# Refining an antibody against a tautomerase-like protein

The target was a protein containing a 4-oxalocrotonate tautomerase-like domain, and the binder was an antibody Fv.

Target sequence: MPMLDAYIPAGALAADVERSLISELTELLLRHEGADPTDERARAIAWVFLHRPAEVFVAGEITDQPRYRFVASVPEGQFTDARRAALVADVTSAVLRAENGAYPADPNRVWVFTNEIPDGTWGGAGRINTLADIVGYVTGDPDVGRAYAEKTLSARRAVPA

Starting heavy (VH) and light (VL) chains: VH: EVQLVESGGGLVQPGGSLRLSCAASGFTVNDYTIHWVRQAPGKGLEWVAYITIDLGVTSYADSVKGRFTISADTSKNTAYLQMNSLRAEDTAVYYCARQGGLFYPYLLYWGQGTLVTVSS VL: DIQMTQSPSSLSASVGDRVTITCRASQSILNYLAWYQQKPGKAPKLLIYSASYLQSGVPSRFSGSRSGTDFTLTISSLQPEDFATYYCQQYFTPPWTFGQGTKVEIK

Here is the predicted structure of the unmutated complex.
């Protein structure tokens, strides 16, 4: 059940290119939380919200080159350090490709946040959806969902700070 | 390279027992779901069971539930199918197969199979 | 249990022909449908997953499609190495179930 808030300034990308980018970002989000990007149940609960910042200020000044902000939200336990790094790299690369040379290819113009939503705090369809619920839904096996969540969340608490 | 090698097939009388092995190489079985799929001579494929080894979750076809037990020994990187109370209709080539991953449940890698014949 | 009904049970075709095999699910399975190829004396081989996605290394003459609960495997130009039996399989929910198979023979 991944969600992405995509902040893309109006006019930074051509409309058809932007739609293709959003499709690619959906697949990246699914892949880097460990889901199969072709899985129809997983895709149905992968949402991208496209936002248009009215203006973007850099060093207190209006900028003439687009700045992009992406905020990923996944259930607790779905990101590892490796998955976070790969998602950040792949999103940055996808955005710069979508610019198609309209601006100097500068990865500093793309920021990506990789958040986890604590288990038991993600509401959808009028109820709380736990990691066990989500994995049971996607795999079609509630026993897999429960066992996966128990093991994944227990391992998080076992890691020293 | 991923490989799966079945063994333990043979001739057995009705009511007998047999244990099949699925020895894996090129991956750690504990990280995956292993299936058994059988094919009676001249017939189609029939799913038998799976085990998601790391999670300890098993599932069985109704035709084998209560008679067959799927298990694994992670120290030997091997999955097993214990078959009890065998019947003539259990005669088949038994394949083990691995999913692409927990969230990739299609059967990506297959062994070459081992023949089980249940005959009086 | 979800029943998978394949048709035809067998067919004969010439090299270069377009071949179509269909598979119907007894209920909605979304896109949780795989196609396998099995040659005599060999293990099955995955061709298509998620109804329409081509497995790596599978020739582009193979394609899969879905309309509701009806699924189609198409071979756009049959080759001699495509002589095999083809199975569909649902993986929407346990128990996993296969179609009965379609044997493709070359005339």

The site had two parts: a charged stretch from target A35 to R41, and a more hydrophobic patch among the helices and loop between target V135 and K151. Numbering runs sequentially along each chain, and antibody residues are marked heavy or light. All structures and outcomes here were computed, and none was measured in a laboratory. Each round was compared with the parent sequence, the best design up to that point.

## Round 1: heavy L102M

Heavy L102, in CDR-H3, lay against target V144 and Y148. The methionine variant was predicted to bind about as well as the parent sequence, and was not kept. It retained only the Y148 contact, suggesting that touching V144 from here mattered little.

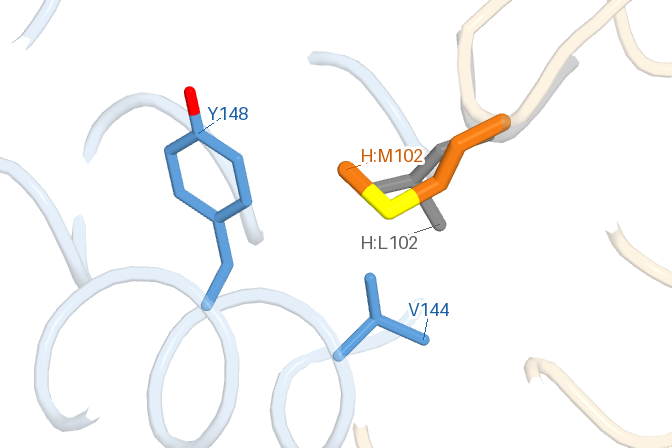
Heavy L102M beside target V144 and Y148, with the old side chain gray, the new one orange and target residues blue. The close-ups each come from a single predicted structure, whose polar contacts are dashed; the text goes by what most predictions agree on, which may be fewer bonds.

## Round 2: heavy P105L

Heavy P105, in CDR-H3, had no consistent contact with the target. With leucine, the modelled interface became stronger, and the variant became the parent sequence. Heavy L105 reached target T139, while heavy Y104 gained contact with target P37. The longer side chain probably added buried surface, and removing proline's rigid ring may have let the loop settle.

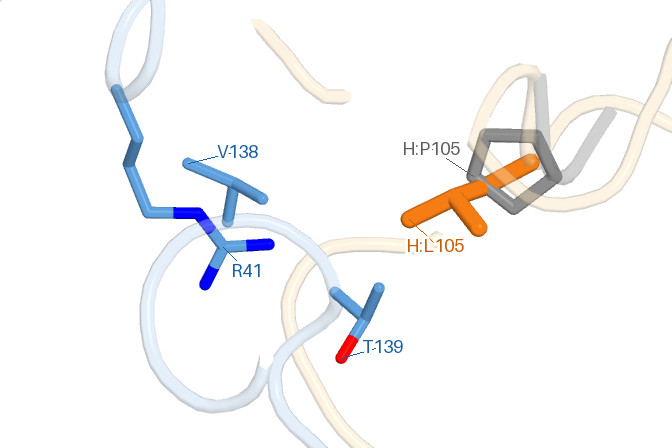
Heavy P105L with target R41, V138 and T139.

## Round 3: heavy F103H

Heavy F103, in CDR-H3, nestled among target V135, V138, T139 and Y148. For predicted binding, histidine was detrimental, and phenylalanine stayed. Heavy H103 touched target G34 and V135 but lost the rest of the patch. A smaller, more polar ring probably suited this largely nonpolar surface poorly.

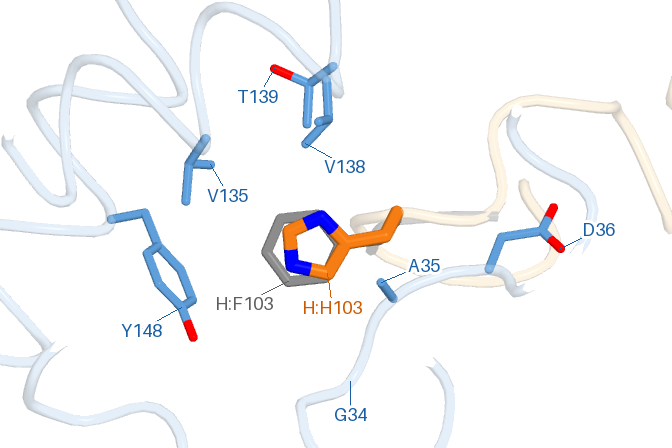
Heavy F103H near target G34, V135, V138, T139 and Y148.

## Round 4: light F92Y

Light F92, in CDR-L3, rested against target R41 and hydrogen-bonded to it through its own backbone. The tyrosine variant was expected to bind about the same, so the parent sequence stood. Both interactions survived, and the added hydroxyl apparently contributed nothing.

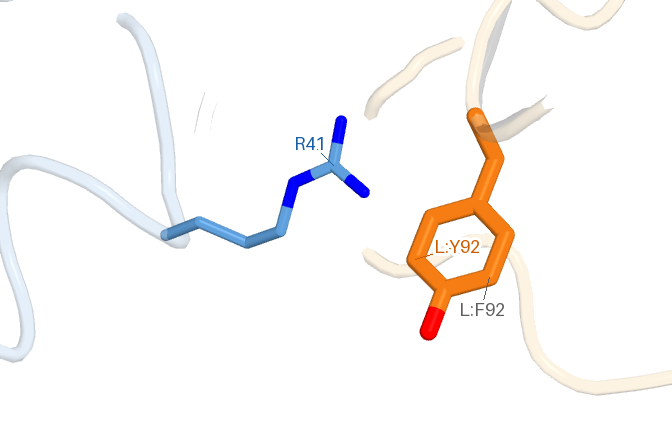
Light F92Y beside target R41.

## Round 5: heavy D54S

Heavy D54, in CDR-H2, lay against target K151, forming a salt bridge and a backbone hydrogen bond. With serine, the computed interface was neither stronger nor weaker, and aspartate was retained. Only the backbone bond remained. The salt bridge seemed dispensable, perhaps because water competes well for such charges.

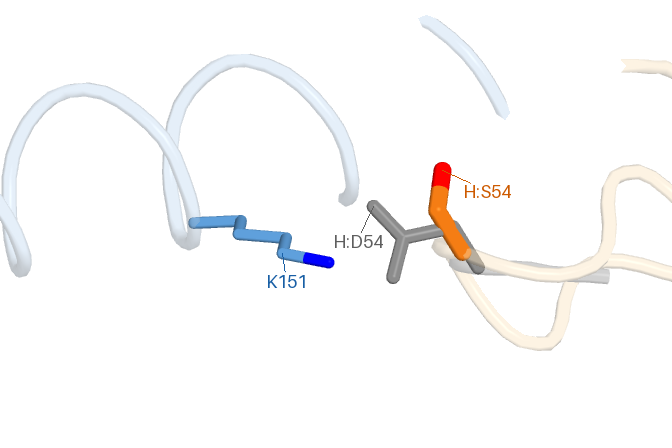
Heavy D54S beside target K151.

## Round 6: heavy L55F, heavy F103L and light S50K

Heavy L55, in CDR-H2, touched target A147, Y148 and K151, and heavy F103 covered the hydrophobic patch. Light S50, in CDR-L2, hydrogen-bonded to target T38. Together, the replacements were highly detrimental to predicted binding and were discarded. The variant could not be placed reliably on the target, so its contacts offered no explanation and no single replacement could be blamed.

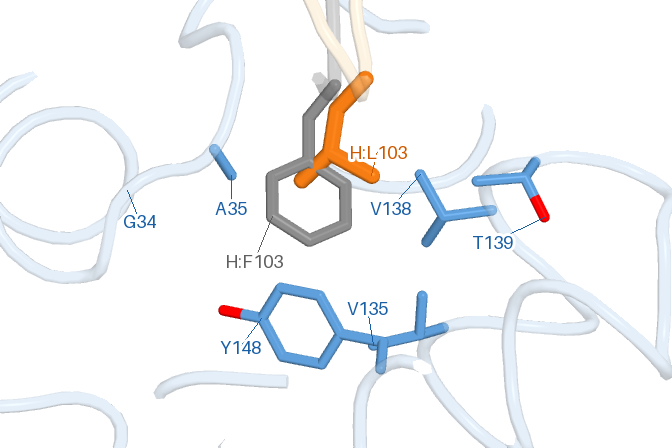
Heavy F103L with target V135, V138, T139 and Y148.

## Round 7: heavy L102I

In the current parent sequence, heavy L102 touched only target Y148. The isoleucine variant was predicted to bind comparably and was not adopted. It left Y148 and merely grazed target T139. Together with the methionine result, this suggested that the exact shape of this hydrophobic side chain was unimportant.

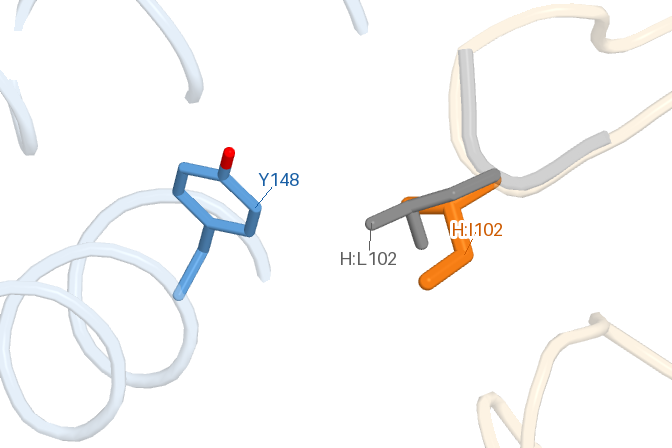
Heavy L102I near target Y148.

## Round 8: heavy L55E, heavy F103Q and light Y53Q

Heavy L55 and F103 both leaned on target Y148 and its neighbors, while light Y53, in CDR-L2, touched target T38. Under these replacements, the modelled interface became much weaker, and the parent sequence stayed.

Heavy E55 kept target A147 and Y148 and formed a salt bridge with K151, and light Q53 still touched T38. Heavy Q103, however, reached only target A35 and V138. Heavy D54 also lost its backbone bond to K151, and light L30 lost contact with target R41. Polar groups on the hydrophobic patch were a plausible cause, though the effects could not be separated.

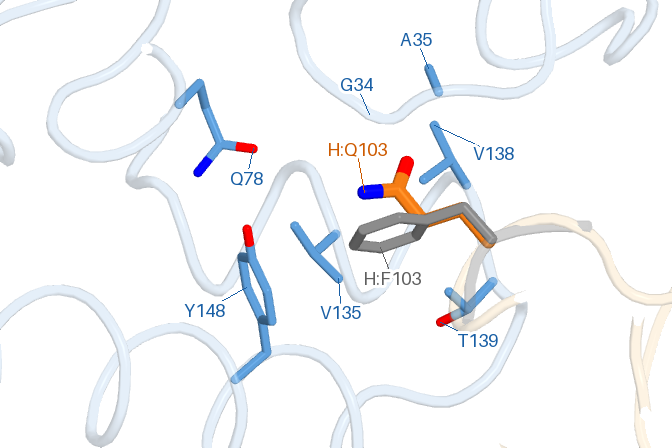
Heavy F103Q among target A35, V135, V138, T139 and Y148.

## Round 9: heavy T52V, heavy Y106R and light S52T

Heavy T52, in CDR-H2, skimmed target V144, and heavy Y106, in CDR-H3, skimmed target D36. Light S52, in CDR-L2, had no regular partner. For predicted binding, the combination was beneficial, and all three replacements were carried forward.

Heavy R106 formed a salt bridge with D36, while heavy V52 still only brushed V144 and light T52 stayed clear. Pairing a long, positive side chain with the aspartate was the likeliest explanation, but it was never tested alone.

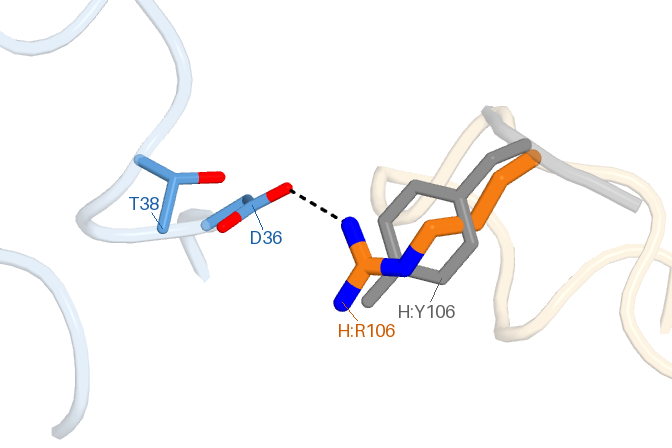
Heavy Y106R with target D36 and T38.

## Round 10: heavy D54E

Heavy D54 still held target K151 through close contact, a salt bridge and a backbone hydrogen bond. The glutamate variant was computed to bind about equally and was set aside. It preserved all these interactions. Since serine had also been tolerated, neither length nor charge appeared decisive here.

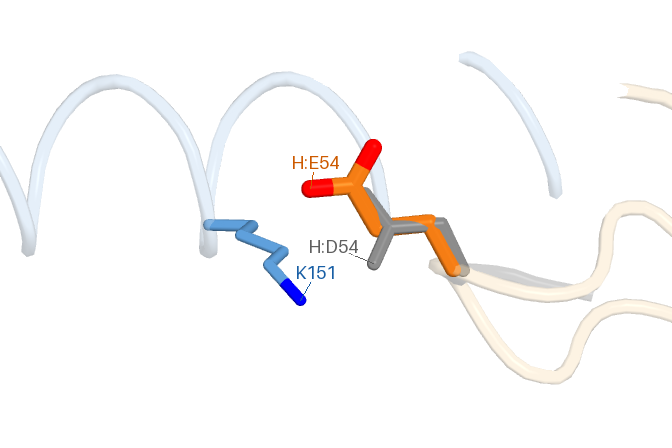
Heavy D54E beside target K151.

## Round 11: light F92Y

This replacement was tried again in the updated parent sequence, where light F92 still lay against target R41. The predicted interface became neither stronger nor weaker, and phenylalanine remained. Tyrosine again kept the contact and the backbone hydrogen bond, so either ring seemed adequate.

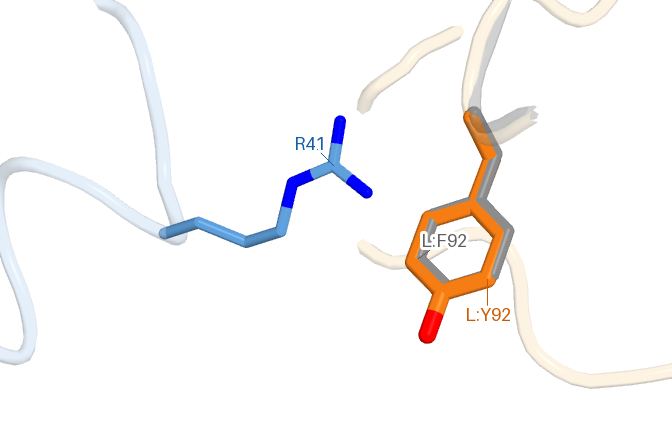
Light F92Y next to target R41.

## Round 12: heavy Y50N

Heavy Y50, in CDR-H2, hydrogen-bonded to target D141. For modelled binding, asparagine was neutral, and it was not kept. The shorter side chain had no lasting target contact, but light P94 now touched D141. Either the original bond was worth little or the new contact compensated.

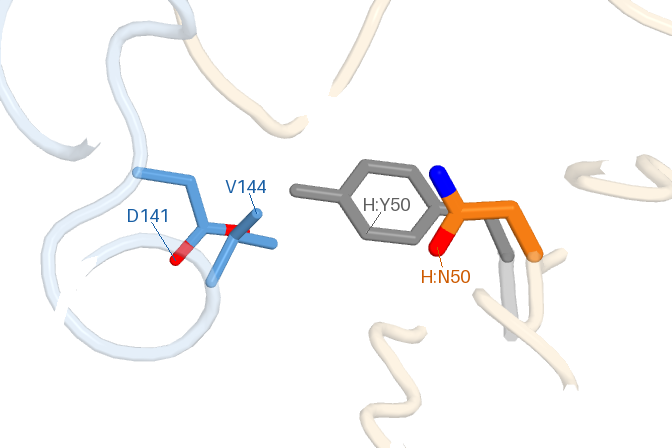
Heavy Y50N with target D141 and V144.

## Round 13: light Y32N

Light Y32, in CDR-L1, pressed against target D39 and R41 and hydrogen-bonded to both, including the R41 backbone. The asparagine variant was predicted to bind better and became the parent sequence.

Light N32 gave up the ring's packing and the bond to the R41 backbone, yet still hydrogen-bonded to both residues. Light Y91 also gained a bond from its own backbone to R41. A compact amide, able to donate and accept hydrogen bonds, may have fitted this charged stretch with less crowding.

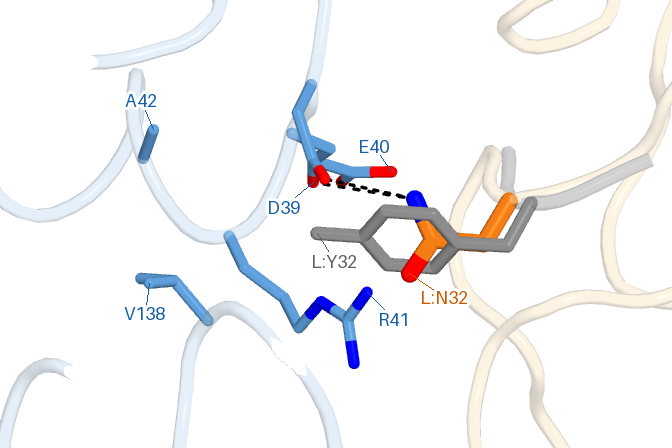
Light Y32N near target D39, E40 and R41.

## Round 14: light Y91H

Light Y91, in CDR-L3, met target R41 through that backbone hydrogen bond. With histidine, the computed interface stayed about as strong, and the parent sequence was unchanged. Light H91 only grazed R41, heavy Y104 lost target P37, and light S50 lost its bond to the target T38 backbone. Light T93 gained packing against target G140, but the contacts did not clearly explain why the losses were tolerated.

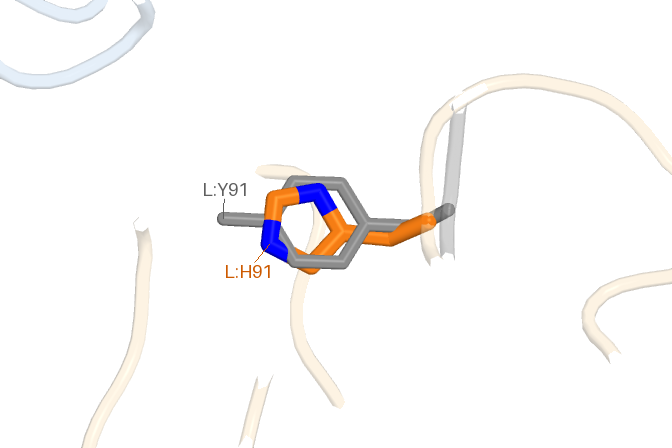
Light Y91H, with no target residue near enough to be drawn.

## Round 15: heavy L55V, heavy F103W and heavy Y104N

Heavy L55 touched target A147, Y148 and K151, and heavy F103 occupied its patch. Heavy Y104, in CDR-H3, lay along target A35, D36 and P37 and hydrogen-bonded to the A35 backbone. For predicted binding, the set was detrimental, and it was dropped.

Heavy W103 kept phenylalanine's partners and added target G34 and A35. However, heavy V55 lost Y148, and heavy N104 touched only D36, without the hydrogen bond. The smaller side chains may have cost more than tryptophan offered, although tryptophan's own effect remained unknown.

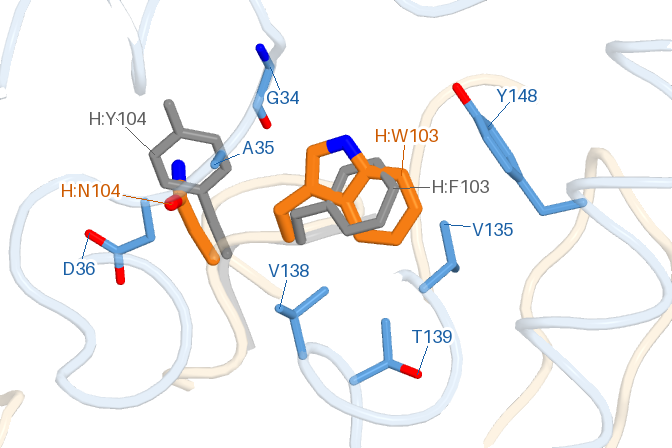
Heavy F103W and Y104N with target G34, A35, D36, V135, V138, T139 and Y148.

## Round 16: heavy Y104F, heavy L105E and light S50L

Heavy Y104 bonded to the target A35 backbone, heavy L105 touched target T139, and light S50 hydrogen-bonded to target T38, including its backbone. This variant was predicted to bind far worse and was not retained.

Heavy E105 kept T139 and formed a salt bridge with target R41, but heavy F104 touched only target D36. Light L50 lay against target T38 and D39 without hydrogen bonding. Light N31 and Y49 also lost interactions with T38, and light Y91 lost its bond to R41. Removing the hydroxyls may have loosened the hold on this loop, though the new charge could also have contributed.

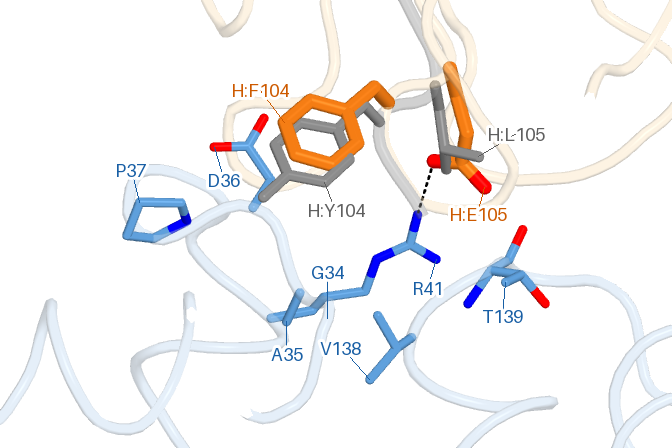
Heavy Y104F and L105E with target A35, D36, P37, R41 and T139.

## Round 17: heavy V52I, light Y91L and light F92Y

Heavy V52 brushed target V144. Light Y91 and F92 both bonded to target R41 through their backbones, and F92 also rested against it. Under these replacements, the modelled interface was neither stronger nor weaker, so the parent sequence stood.

Heavy I52 made fuller contact with V144, and the R41 interactions persisted, consistent with backbone bonds needing no particular side chain. Heavy Y104 lost target P37 and light S50 lost its bond to the target T38 backbone, possibly offsetting any gain.

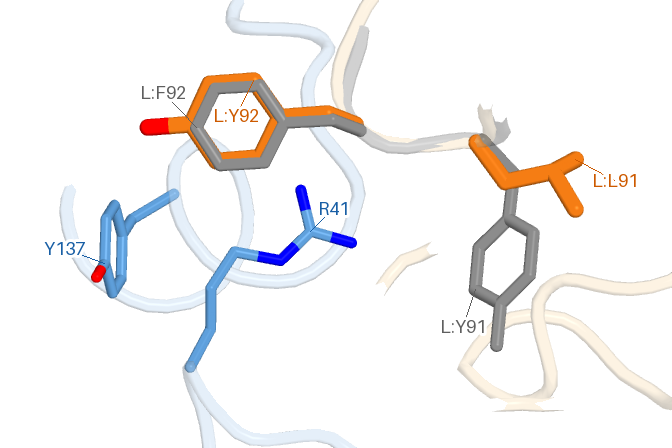
Light F92Y and Y91L with target R41 and Y137.

## The best design

The best design came from round 13 and carried heavy T52V, P105L and Y106R with light Y32N and S52T. It was predicted to bind far better than the starting antibody, with a confidently modelled interface.

Final sequences: VH: EVQLVESGGGLVQPGGSLRLSCAASGFTVNDYTIHWVRQAPGKGLEWVAYIVIDLGVTSYADSVKGRFTISADTSKNTAYLQMNSLRAEDTAVYYCARQGGLFYLRLLYWGQGTLVTVSS VL: DIQMTQSPSSLSASVGDRVTITCRASQSILNNLAWYQQKPGKAPKLLIYSATYLQSGVPSRFSGSRSGTDFTLTISSLQPEDFATYYCQQYFTPPWTFGQGTKVEIK

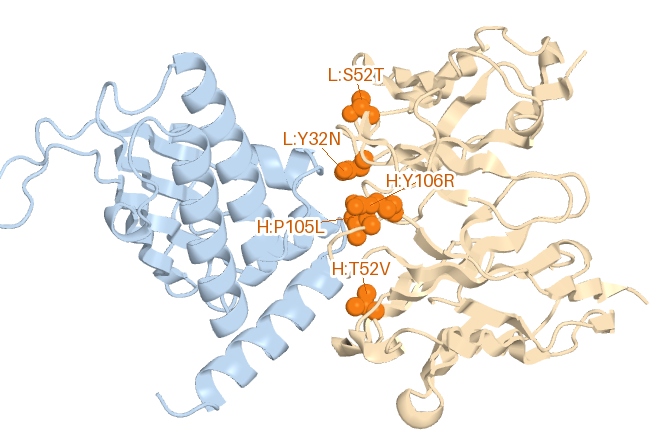
The final complex, with the target pale blue, the antibody pale orange and side chains that differ from the start shown as orange spheres.

## What this target wants from a binder

On the hydrophobic patch, the predictions favored phenylalanine at heavy 103, covering target V135, V138, T139 and Y148, and leucine at heavy 105 against T139. Heavy L55 also looked worth keeping, though it was changed only in combinations that also altered heavy 103.

Along target A35 to R41, the predictions favored well-placed polar groups, most clearly a compact asparagine at light 32 for D39 and R41. Evidence from combined replacements also supported arginine at heavy 106 opposite D36, tyrosine at heavy 104 for the A35 backbone, and serine at light 50 for T38. Light N31 and R66 engaged target E40 but were never varied. Heavy 50, 54 and 102 and light 91 and 92 tolerated the replacements tried, with no predicted gain.

The predictions argued against a smaller or more polar side chain at heavy 103 and, less directly, against removing the hydroxyls that held the target loop. New salt bridges did not rescue variants that gave up that packing or those hydrogen bonds.